# Antibody Fv variants against an Achromobacter RNA-binding protein

The target was an RNA-binding protein from Achromobacter: MAALLINQVEDTTSDEEVRAFLVKYGFPAPDGVKRVPSEGDRPAVLVTFDGVTEPELQALLPRIHQMFWKNHTISALVMRAPIE

Starting Fv, numbered sequentially along each chain: VH: QVQLVQSGAEVKKPGSSVKVSCKASGGSFSSSNINWVRQAPGQGLEWMGGIIVVTGKKNYAQKFQGRVTITADKSTSTAYMELSSLRSEDTAVYYCAREEILGPGSPEVMAVWGQGTTVTVSS VL: QSVLTQPPSASGTPGQRVTISCSGSSSNKSIFTFNWYQQLPGTAPKLLIYDDNKRPSGVPDRFSGSKSGTSASLAISGLQSEDEADYYCAALDVSLNAWVFGGGIKLTVL

Co-folded model of the target and the binder:
């Protein structure tokens, strides 16, 4: 349904660390965490939320907007979840 | 100033249900997470569950799974907690609490609390 | 299951510094930050400390929090009679997505 693309997440950051981060800032528990093929030096994760619409996820985005986390100022983008 | 005002005290018979309301004012209700915490007489605080208002996603403490239902009505800025199959041990004060991010880089915390609603379950 | 353990009571005299403890399980890696609540008789809990050691606006600086490993402490310096209350530690268990409270500690000011 809806997904969150989080940039500047090192490959060494575990899926559980990503899940814990989002839950701490009041997001629903993620249903999936996947690594996204990086463009150059910008590793990213794609986080999926079943039963959450894109506008709903957009409303939560300010909770983590431009936050410094794990040595990076992260950026996040709401998008449609890819079909597997 | 964010405030949470809860419905009045209730006296219930065993086996019945209770629905407590929590009306928010002074902030964006739809962007908030609302939790329910109860306290039996002379006992500690016990988290029951919560709701992410904008998504409608809920999470319940395992102890209450199957008996508790938490909902929110964005049009009235009101959250609800309904507890079914009441027993005498459910006699408690029931609080609603709103999560807030109080500083940069800090996680959510239950910062604003309602006044509490006393529910008495008497045989 | 996450369990936060607090002693049932503590006491001090006016002007004294007291420390109130909260112990998490060493095997639980799902609790990262602690909050503290003060509850005066007949009232709702009041947030006293968040994010381990930060004070909300309006909380006097004689209240301080700290964390060591899986345990947290609340220190009250310059103890006053109005500090007589119940104190709860709390944390979000991120694996359960659930708030947990310690059992509470009754502070008596002698």
């Amino acid at each position: 349904m809806a997904a969150l693309l989080i940039n500047q997440v090192e490959d060494t950051t575990s899926d559980e660390e990503v899940r814990a981060f989002l839950v701490k800032y009041g997001f629903p528990a993620p249903d999936g965490v996947k690594r996204v093929p990086s463009e150059g030096d910008r590793p990213a994760v794609l986080v999926t939320f079943d039963g959450v619409t894109e506008p709903e996820l957009q409303a939560l985005l300010p909770r983590i907007h431009q936050m410094f986390w794990k040595n990076h100022t992260i950026s996040a983008l709401v998008m449609r979840a890819p079909i597997e | 100033q964010v405030q949470l005002v809860q419905s009045g005290a209730e006296v219930k018979k065993p086996g019945s249900s209770v629905k407590v309301s929590c009306k928010a004012s002074g902030g964006s209700f739809s962007s908030s997470n609302i939790n329910w915490v109860r306290q039996a007489p002379g006992q500690g605080l016990e988290w029951m569950g919560g709701i992410i208002v904008v998504t409608g996603k809920k999470n319940y403490a395992q102890k209450f799974q199957g008996r508790v239902t938490i909902t929110a009505d964005k049009s009235t800025s009101t959250a609800y907690m309904e507890l079914s199959s009441l027993r005498s041990e459910d006699t408690a004060v029931y609080y609603c609490a709103r999560e807030e991010i109080l500083g940069p880089g800090s996680p959510e915390v239950m910062a604003v609390w309602g006044q509490g609603t006393t529910v008495t379950v008497s045989s | 299951q996450s369990v936060l353990t607090q002693p049932p009571s503590a006491s001090g005299t006016p002007g004294q510094r007291v420390t109130i403890s909260c112990s998490g399980s060493s095997s639980n890696k799902s609790i990262f930050t602690f909050n503290w609540y003060q509850q005066l008789p007949g009232t709702a809990p009041k947030l006293l400390i968040y994010d381990d050691n930060k004070r909300p606006s309006g909380v006097p600086d004689r209240f301080s929090g700290s964390k060591s490993g899986t345990s947290a402490s609340l220190a009250i310096s310059g103890l006053q009679s109005e500090d007589e209350a119940d104190y709860y530690c709390a944390a979000l268990d991120v694996s359960l997505n659930a708030w947990v409270f310690g059992g509470g500690i009754k502070l008596t000011v002698l």

All structures were predicted, and every binding outcome was computed from their interfaces rather than measured.

## VL valine 94 to threonine

VL Val94 lay against target Ala20, Val23 and Lys24. Its replacement with threonine was predicted to boost binding, and this mutant became the baseline. Thr94 kept the Ala20 and Val23 contacts. A small, more polar residue may suit this position, although the contacts alone did not explain the gain.

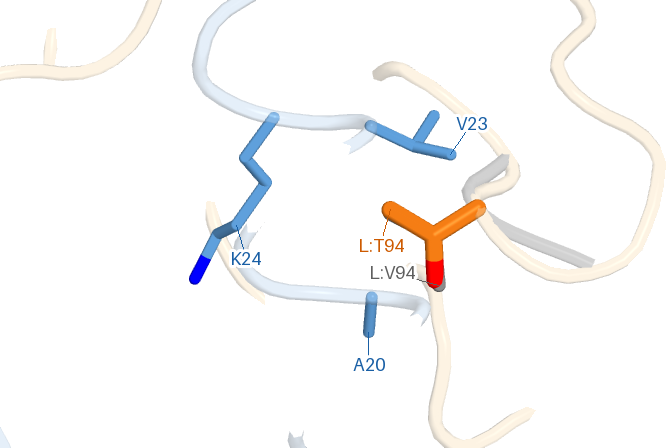
VL valine 94 (gray) to threonine (orange), with target Ala20, Val23 and Lys24 (blue). Each close-up shows one of several predicted models, with close polar atoms joined by dashes; the text follows the consensus of the predictions, so the two can differ.

## VL leucine 92 to aspartate and threonine 94 to methionine

VL Leu92 and Thr94 both touched target Val23, and Thr94 also met Ala20. The double mutant scored far below the baseline. Asp92 contacted target Lys24, while Met94 reached Ala20 and Lys24. Neither covered Val23, suggesting a costly loss of hydrophobic packing.

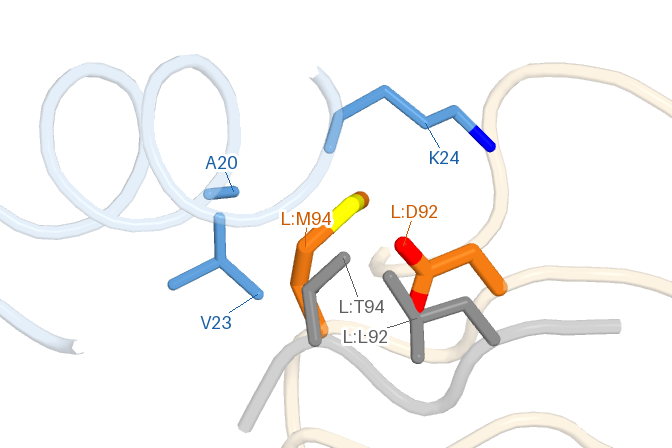
VL leucine 92 to aspartate and threonine 94 to methionine, with target Ala20, Val23 and Lys24.

## VL threonine 94 to tryptophan

Tryptophan replaced VL Thr94 beside target Ala20 and Val23. This mutant was expected to be a weaker binder than the baseline. Trp94 kept both contacts and added target Glu16, so the cause was unclear, though its bulk may have fitted poorly.

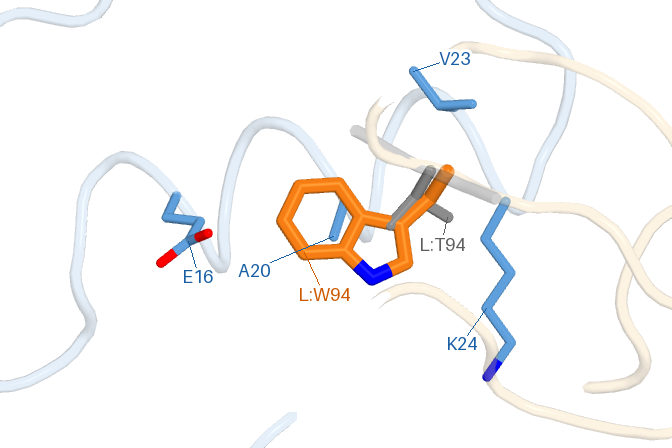
VL threonine 94 to tryptophan, with target Glu16, Ala20, Val23 and Lys24.

## VH lysine 57 to aspartate

VH Lys57 rested against target Pro28 and Val52 and hydrogen-bonded to the Asp50 backbone. Aspartate was predicted to diminish binding. Asp57 retained only the Pro28 contact, probably because it lacks lysine's reach and cannot donate a hydrogen bond to a backbone carbonyl.

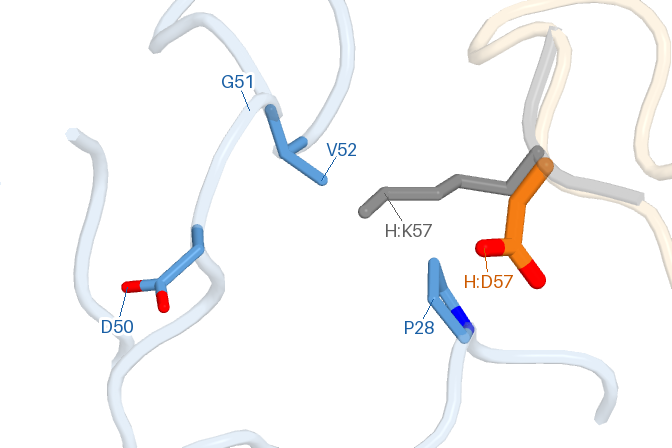
VH lysine 57 to aspartate, with target Pro28, Asp50, Gly51 and Val52.

## VH serine 31 to threonine and VL phenylalanine 32 to aspartate

The VH Ser31 backbone hydrogen-bonded to target Arg63, whereas VL Phe32 had no consistent partner. The mutant scored above the baseline, and both replacements were carried forward. VH Thr31 preserved the bond, and VL Asp32 formed a salt bridge with target Lys24. That charge pairing plausibly helped, but neither replacement was tested alone.

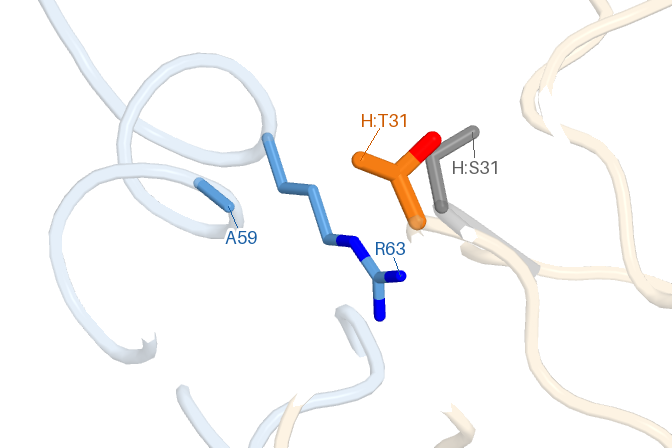
VH serine 31 to threonine, with target Ala59 and Arg63.

## VH threonine 55 to leucine and isoleucine 101 to serine

VH Thr55 touched target Val52, and VH Ile101 lay against target Arg63. Predicted binding was essentially unchanged, so the baseline stayed. Leu55 spread across target Pro28, Val52, Glu56 and Leu60, but Ser101 made no lasting contact and VH Glu108 lost its salt bridge to Arg63. Gains and losses may have cancelled.

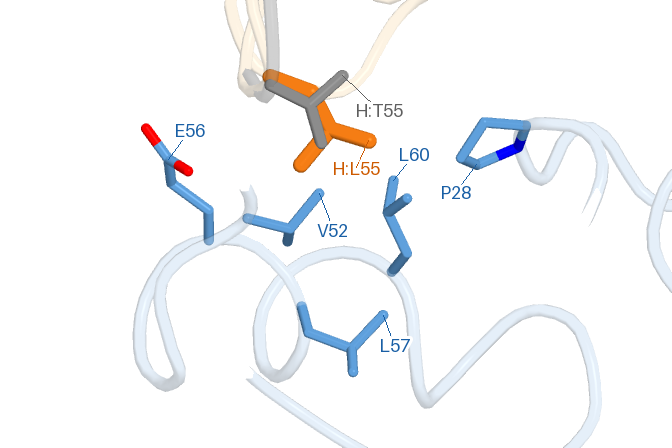
VH threonine 55 to leucine, with target Pro28, Val52, Glu56 and Leu60.

## VH isoleucine 52 to valine and proline 107 to leucine

VH Ile52 contacted target Phe27, Pro28 and Leu60, while VH Pro107 met target Lys24 and Tyr25. The mutant scored about level with the baseline and was not kept. The valine lost only Phe27, and Leu107 held both partners, suggesting that these aliphatic residues preserved enough packing.

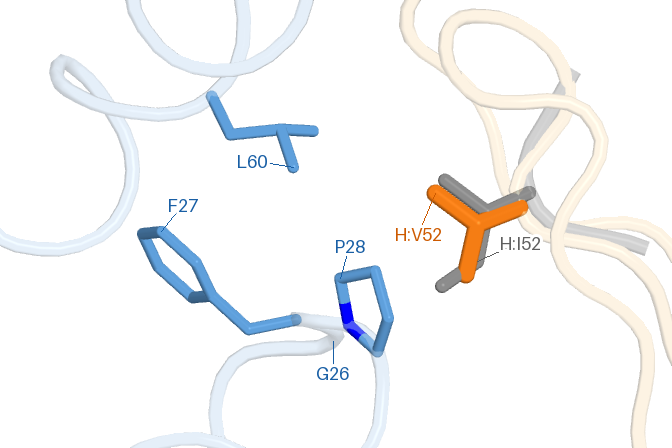
VH isoleucine 52 to valine, with target Gly26, Phe27, Pro28 and Leu60.

## VH glutamate 108 to methionine

VH Glu108 lay alongside target Arg63 and formed a salt bridge with it. The methionine mutant was expected to be a stronger binder and became the baseline. Met108 packed against target Tyr25 and Arg63, and its backbone hydrogen-bonded to that of Lys24. A flexible, nonpolar side chain apparently fitted well enough to outweigh the lost charge pair.

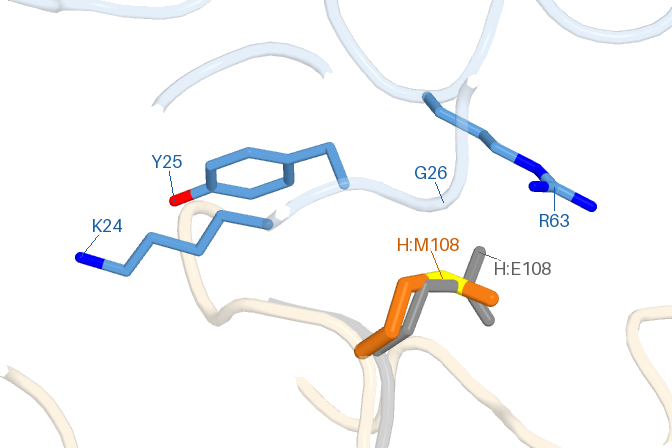
VH glutamate 108 to methionine, with target Lys24, Tyr25, Gly26 and Arg63.

## VH isoleucine 52 to tyrosine and valine 54 to tyrosine

VH Ile52 covered target Phe27, Pro28 and Leu60, and VH Val54 touched target Glu56 and Leu60. Together, the replacements were predicted to diminish binding sharply. Tyr52 met target Gly26, Phe27 and Pro28 and bonded to the Phe27 backbone, while Tyr54 met target Glu56 and Ala59. Neither reached Leu60, and VH Asn33 and Met108 lost hold of target Arg63. The rings were probably too large together for this patch.

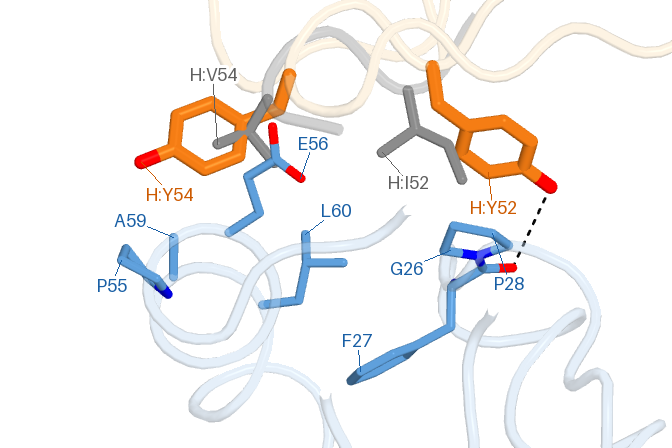
VH isoleucine 52 to tyrosine and valine 54 to tyrosine, with target Phe27, Pro28, Glu56, Ala59 and Leu60.

## VH threonine 55 to histidine

VH Thr55 only grazed target Pro28, Val52, Glu56 and Leu60. With histidine there, the mutant scored below the baseline. His55 contacted target Val52 and hydrogen-bonded to Glu56, but VH Lys57 lost its packing and its bond to target Asp50. Dislodging that neighbor likely cost more than histidine added.

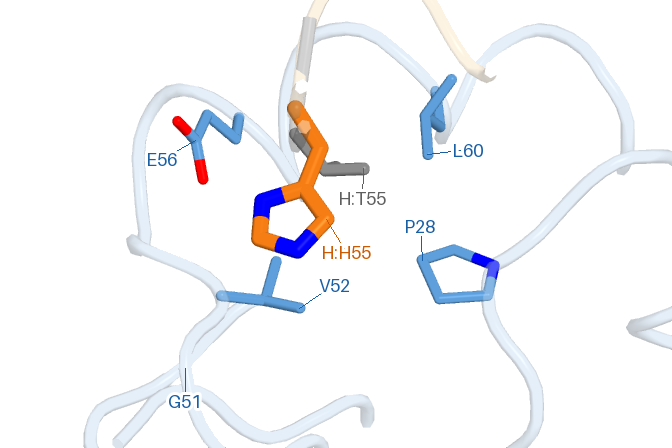
VH threonine 55 to histidine, with target Pro28, Val52, Glu56 and Leu60.

## VH isoleucine 52 to tyrosine and proline 107 to serine

VH Ile52 sat against target Phe27, Pro28 and Leu60, and VH Pro107 against target Lys24 and Tyr25. Replacing both was expected to give a weaker binder. Tyr52 again bonded to the Phe27 backbone but left Leu60, Ser107 lost Tyr25, and VH Met108 parted from target Arg63. Reduced packing was the likely cause, though each replacement's share was unresolved.

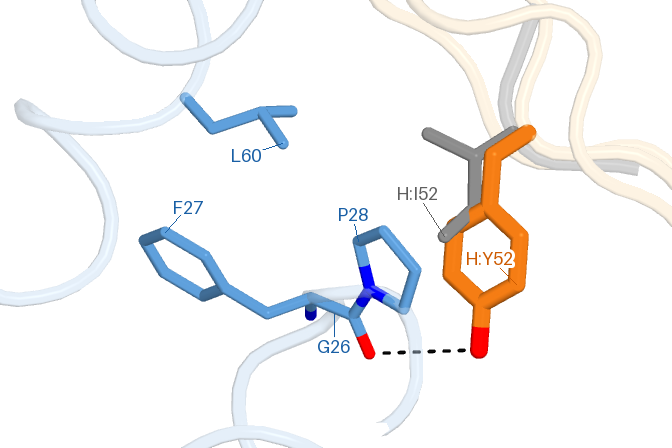
VH isoleucine 52 to tyrosine, with target Gly26, Phe27, Pro28 and Leu60.

## VH threonine 55 to tyrosine and lysine 57 to glutamate

VH Thr55 made only glancing contacts, whereas VH Lys57 engaged target Pro28, Val52 and the Asp50 backbone. This mutant scored far below the baseline. Tyr55 took over those partners and added target Gly51, leaving Glu57 with Pro28 alone. As with aspartate at VH 57, negative charge near target Asp50 may have hurt, although the tyrosine could also have contributed.

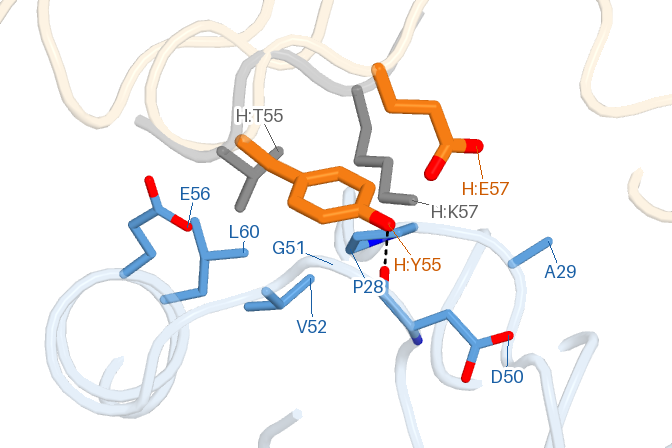
VH threonine 55 to tyrosine and lysine 57 to glutamate, with target Pro28, Asp50, Gly51 and Val52.

## VH proline 107 to tyrosine

VH Pro107 leaned on target Lys24 and Tyr25. Tyrosine left predicted binding about the same and was not adopted. Tyr107 maintained both contacts, as leucine had, suggesting that this position accepts side chains of quite different sizes.

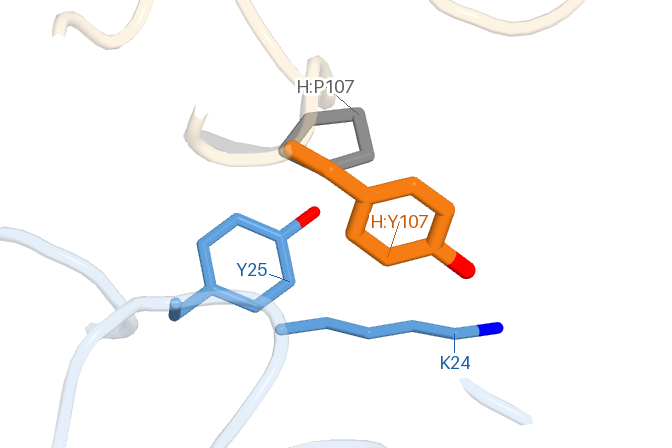
VH proline 107 to tyrosine, with target Lys24 and Tyr25.

## VH glycine 103 to arginine

VH Gly103 had no persistent contact with the target. The arginine mutant scored on a par with the baseline, which was retained. Arg103 found no partner either, probably because it lay too far from the target surface.

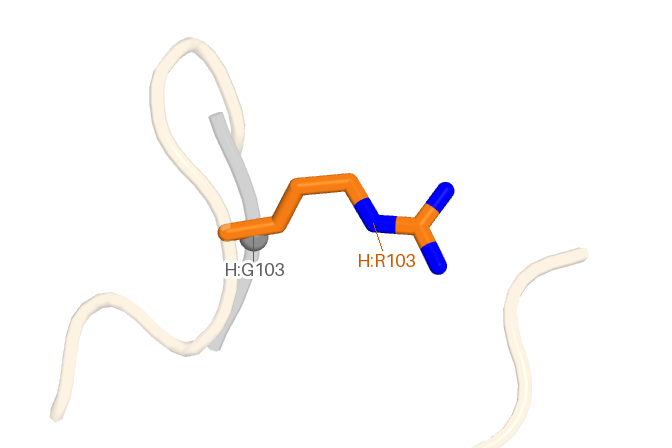
VH glycine 103 to arginine, with no target residue near enough to show.

## VL asparagine 97 to alanine

VL Asn97 rested on target Val23. Alanine made little difference to expected binding and was not carried forward. Ala97 only brushed Val23, implying that this contact contributed little.

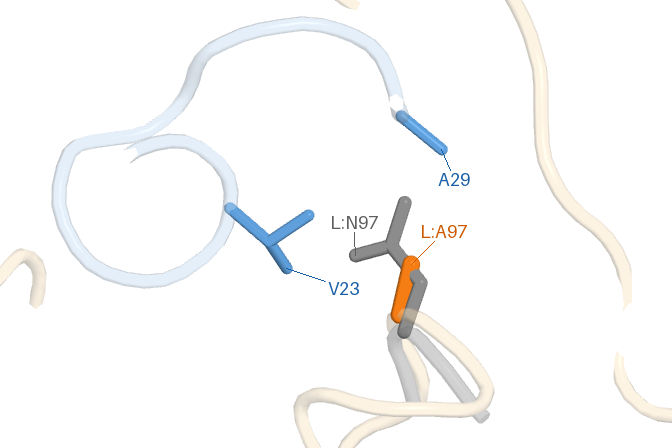
VL asparagine 97 to alanine, with target Val23 and Ala29.

## VH threonine 55 to valine and VL asparagine 97 to alanine

VH Thr55 skimmed target Pro28, Val52, Glu56 and Leu60, while VL Asn97 touched target Val23. The mutant roughly matched the baseline and did not replace it. VH Val55 settled against target Val52 and Glu56, and VL Ala97 again scarcely reached Val23. Valine, being close to threonine in size, presumably disturbed little.

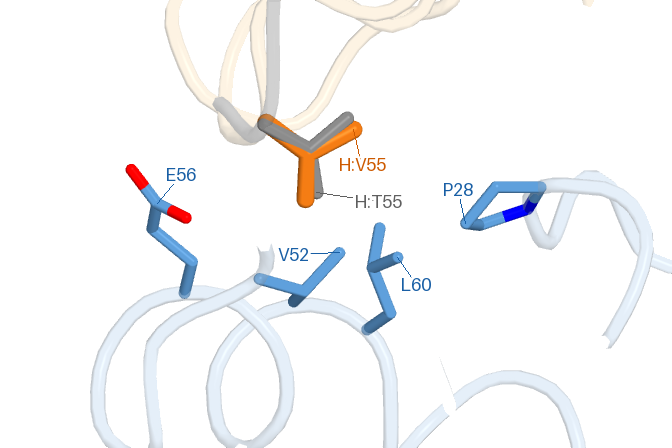
VH threonine 55 to valine, with target Pro28, Val52, Glu56 and Leu60.

## The combined replacements and the target's preferences

The best design combined VH serine 31 to threonine, VH glutamate 108 to methionine, VL phenylalanine 32 to aspartate and VL valine 94 to threonine. It scored far above the starting Fv, and its interface was modelled with confidence.

Final Fv: VH: QVQLVQSGAEVKKPGSSVKVSCKASGGSFSTSNINWVRQAPGQGLEWMGGIIVVTGKKNYAQKFQGRVTITADKSTSTAYMELSSLRSEDTAVYYCAREEILGPGSPMVMAVWGQGTTVTVSS VL: QSVLTQPPSASGTPGQRVTISCSGSSSNKSIDTFNWYQQLPGTAPKLLIYDDNKRPSGVPDRFSGSKSGTSASLAISGLQSEDEADYYCAALDTSLNAWVFGGGIKLTVL

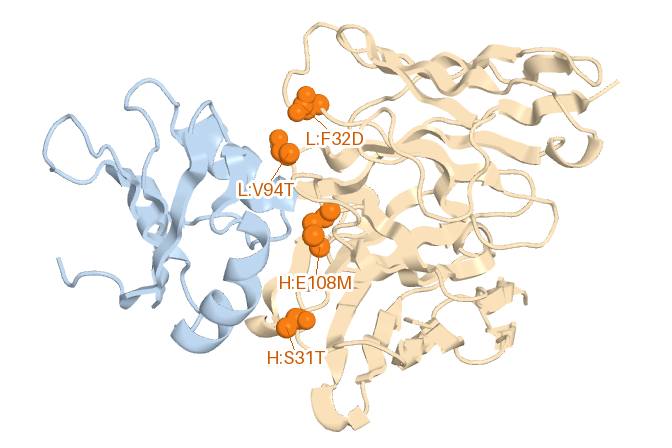
The final complex, with the target pale blue, the Fv pale orange and side chains that differ from the start as orange spheres.

In VH, the predictions favored compact aliphatic residues at 52 and 54 over target Leu60, lysine at 57 reaching the target Asp50 backbone, and methionine at 108 against target Tyr25 and Arg63. VH Thr31, Asn33 and Ile101 also engaged that arginine. In VL, they favored leucine at 92 on target Val23, a small polar residue at 94 and, probably, aspartate at 32 opposite target Lys24. VH 103 and VL 97 tolerated the replacements tried, as did VH 107 when it still touched both target Lys24 and Tyr25.

The predictions argued against acidic residues at VH 57, a large side chain at VL 94, and rings at VH 55 that compete for the partners of VH Lys57. Tyrosine at VH 52 or 54 and aspartate at VL 92 also appeared unfavorable, although that evidence came only from double mutants.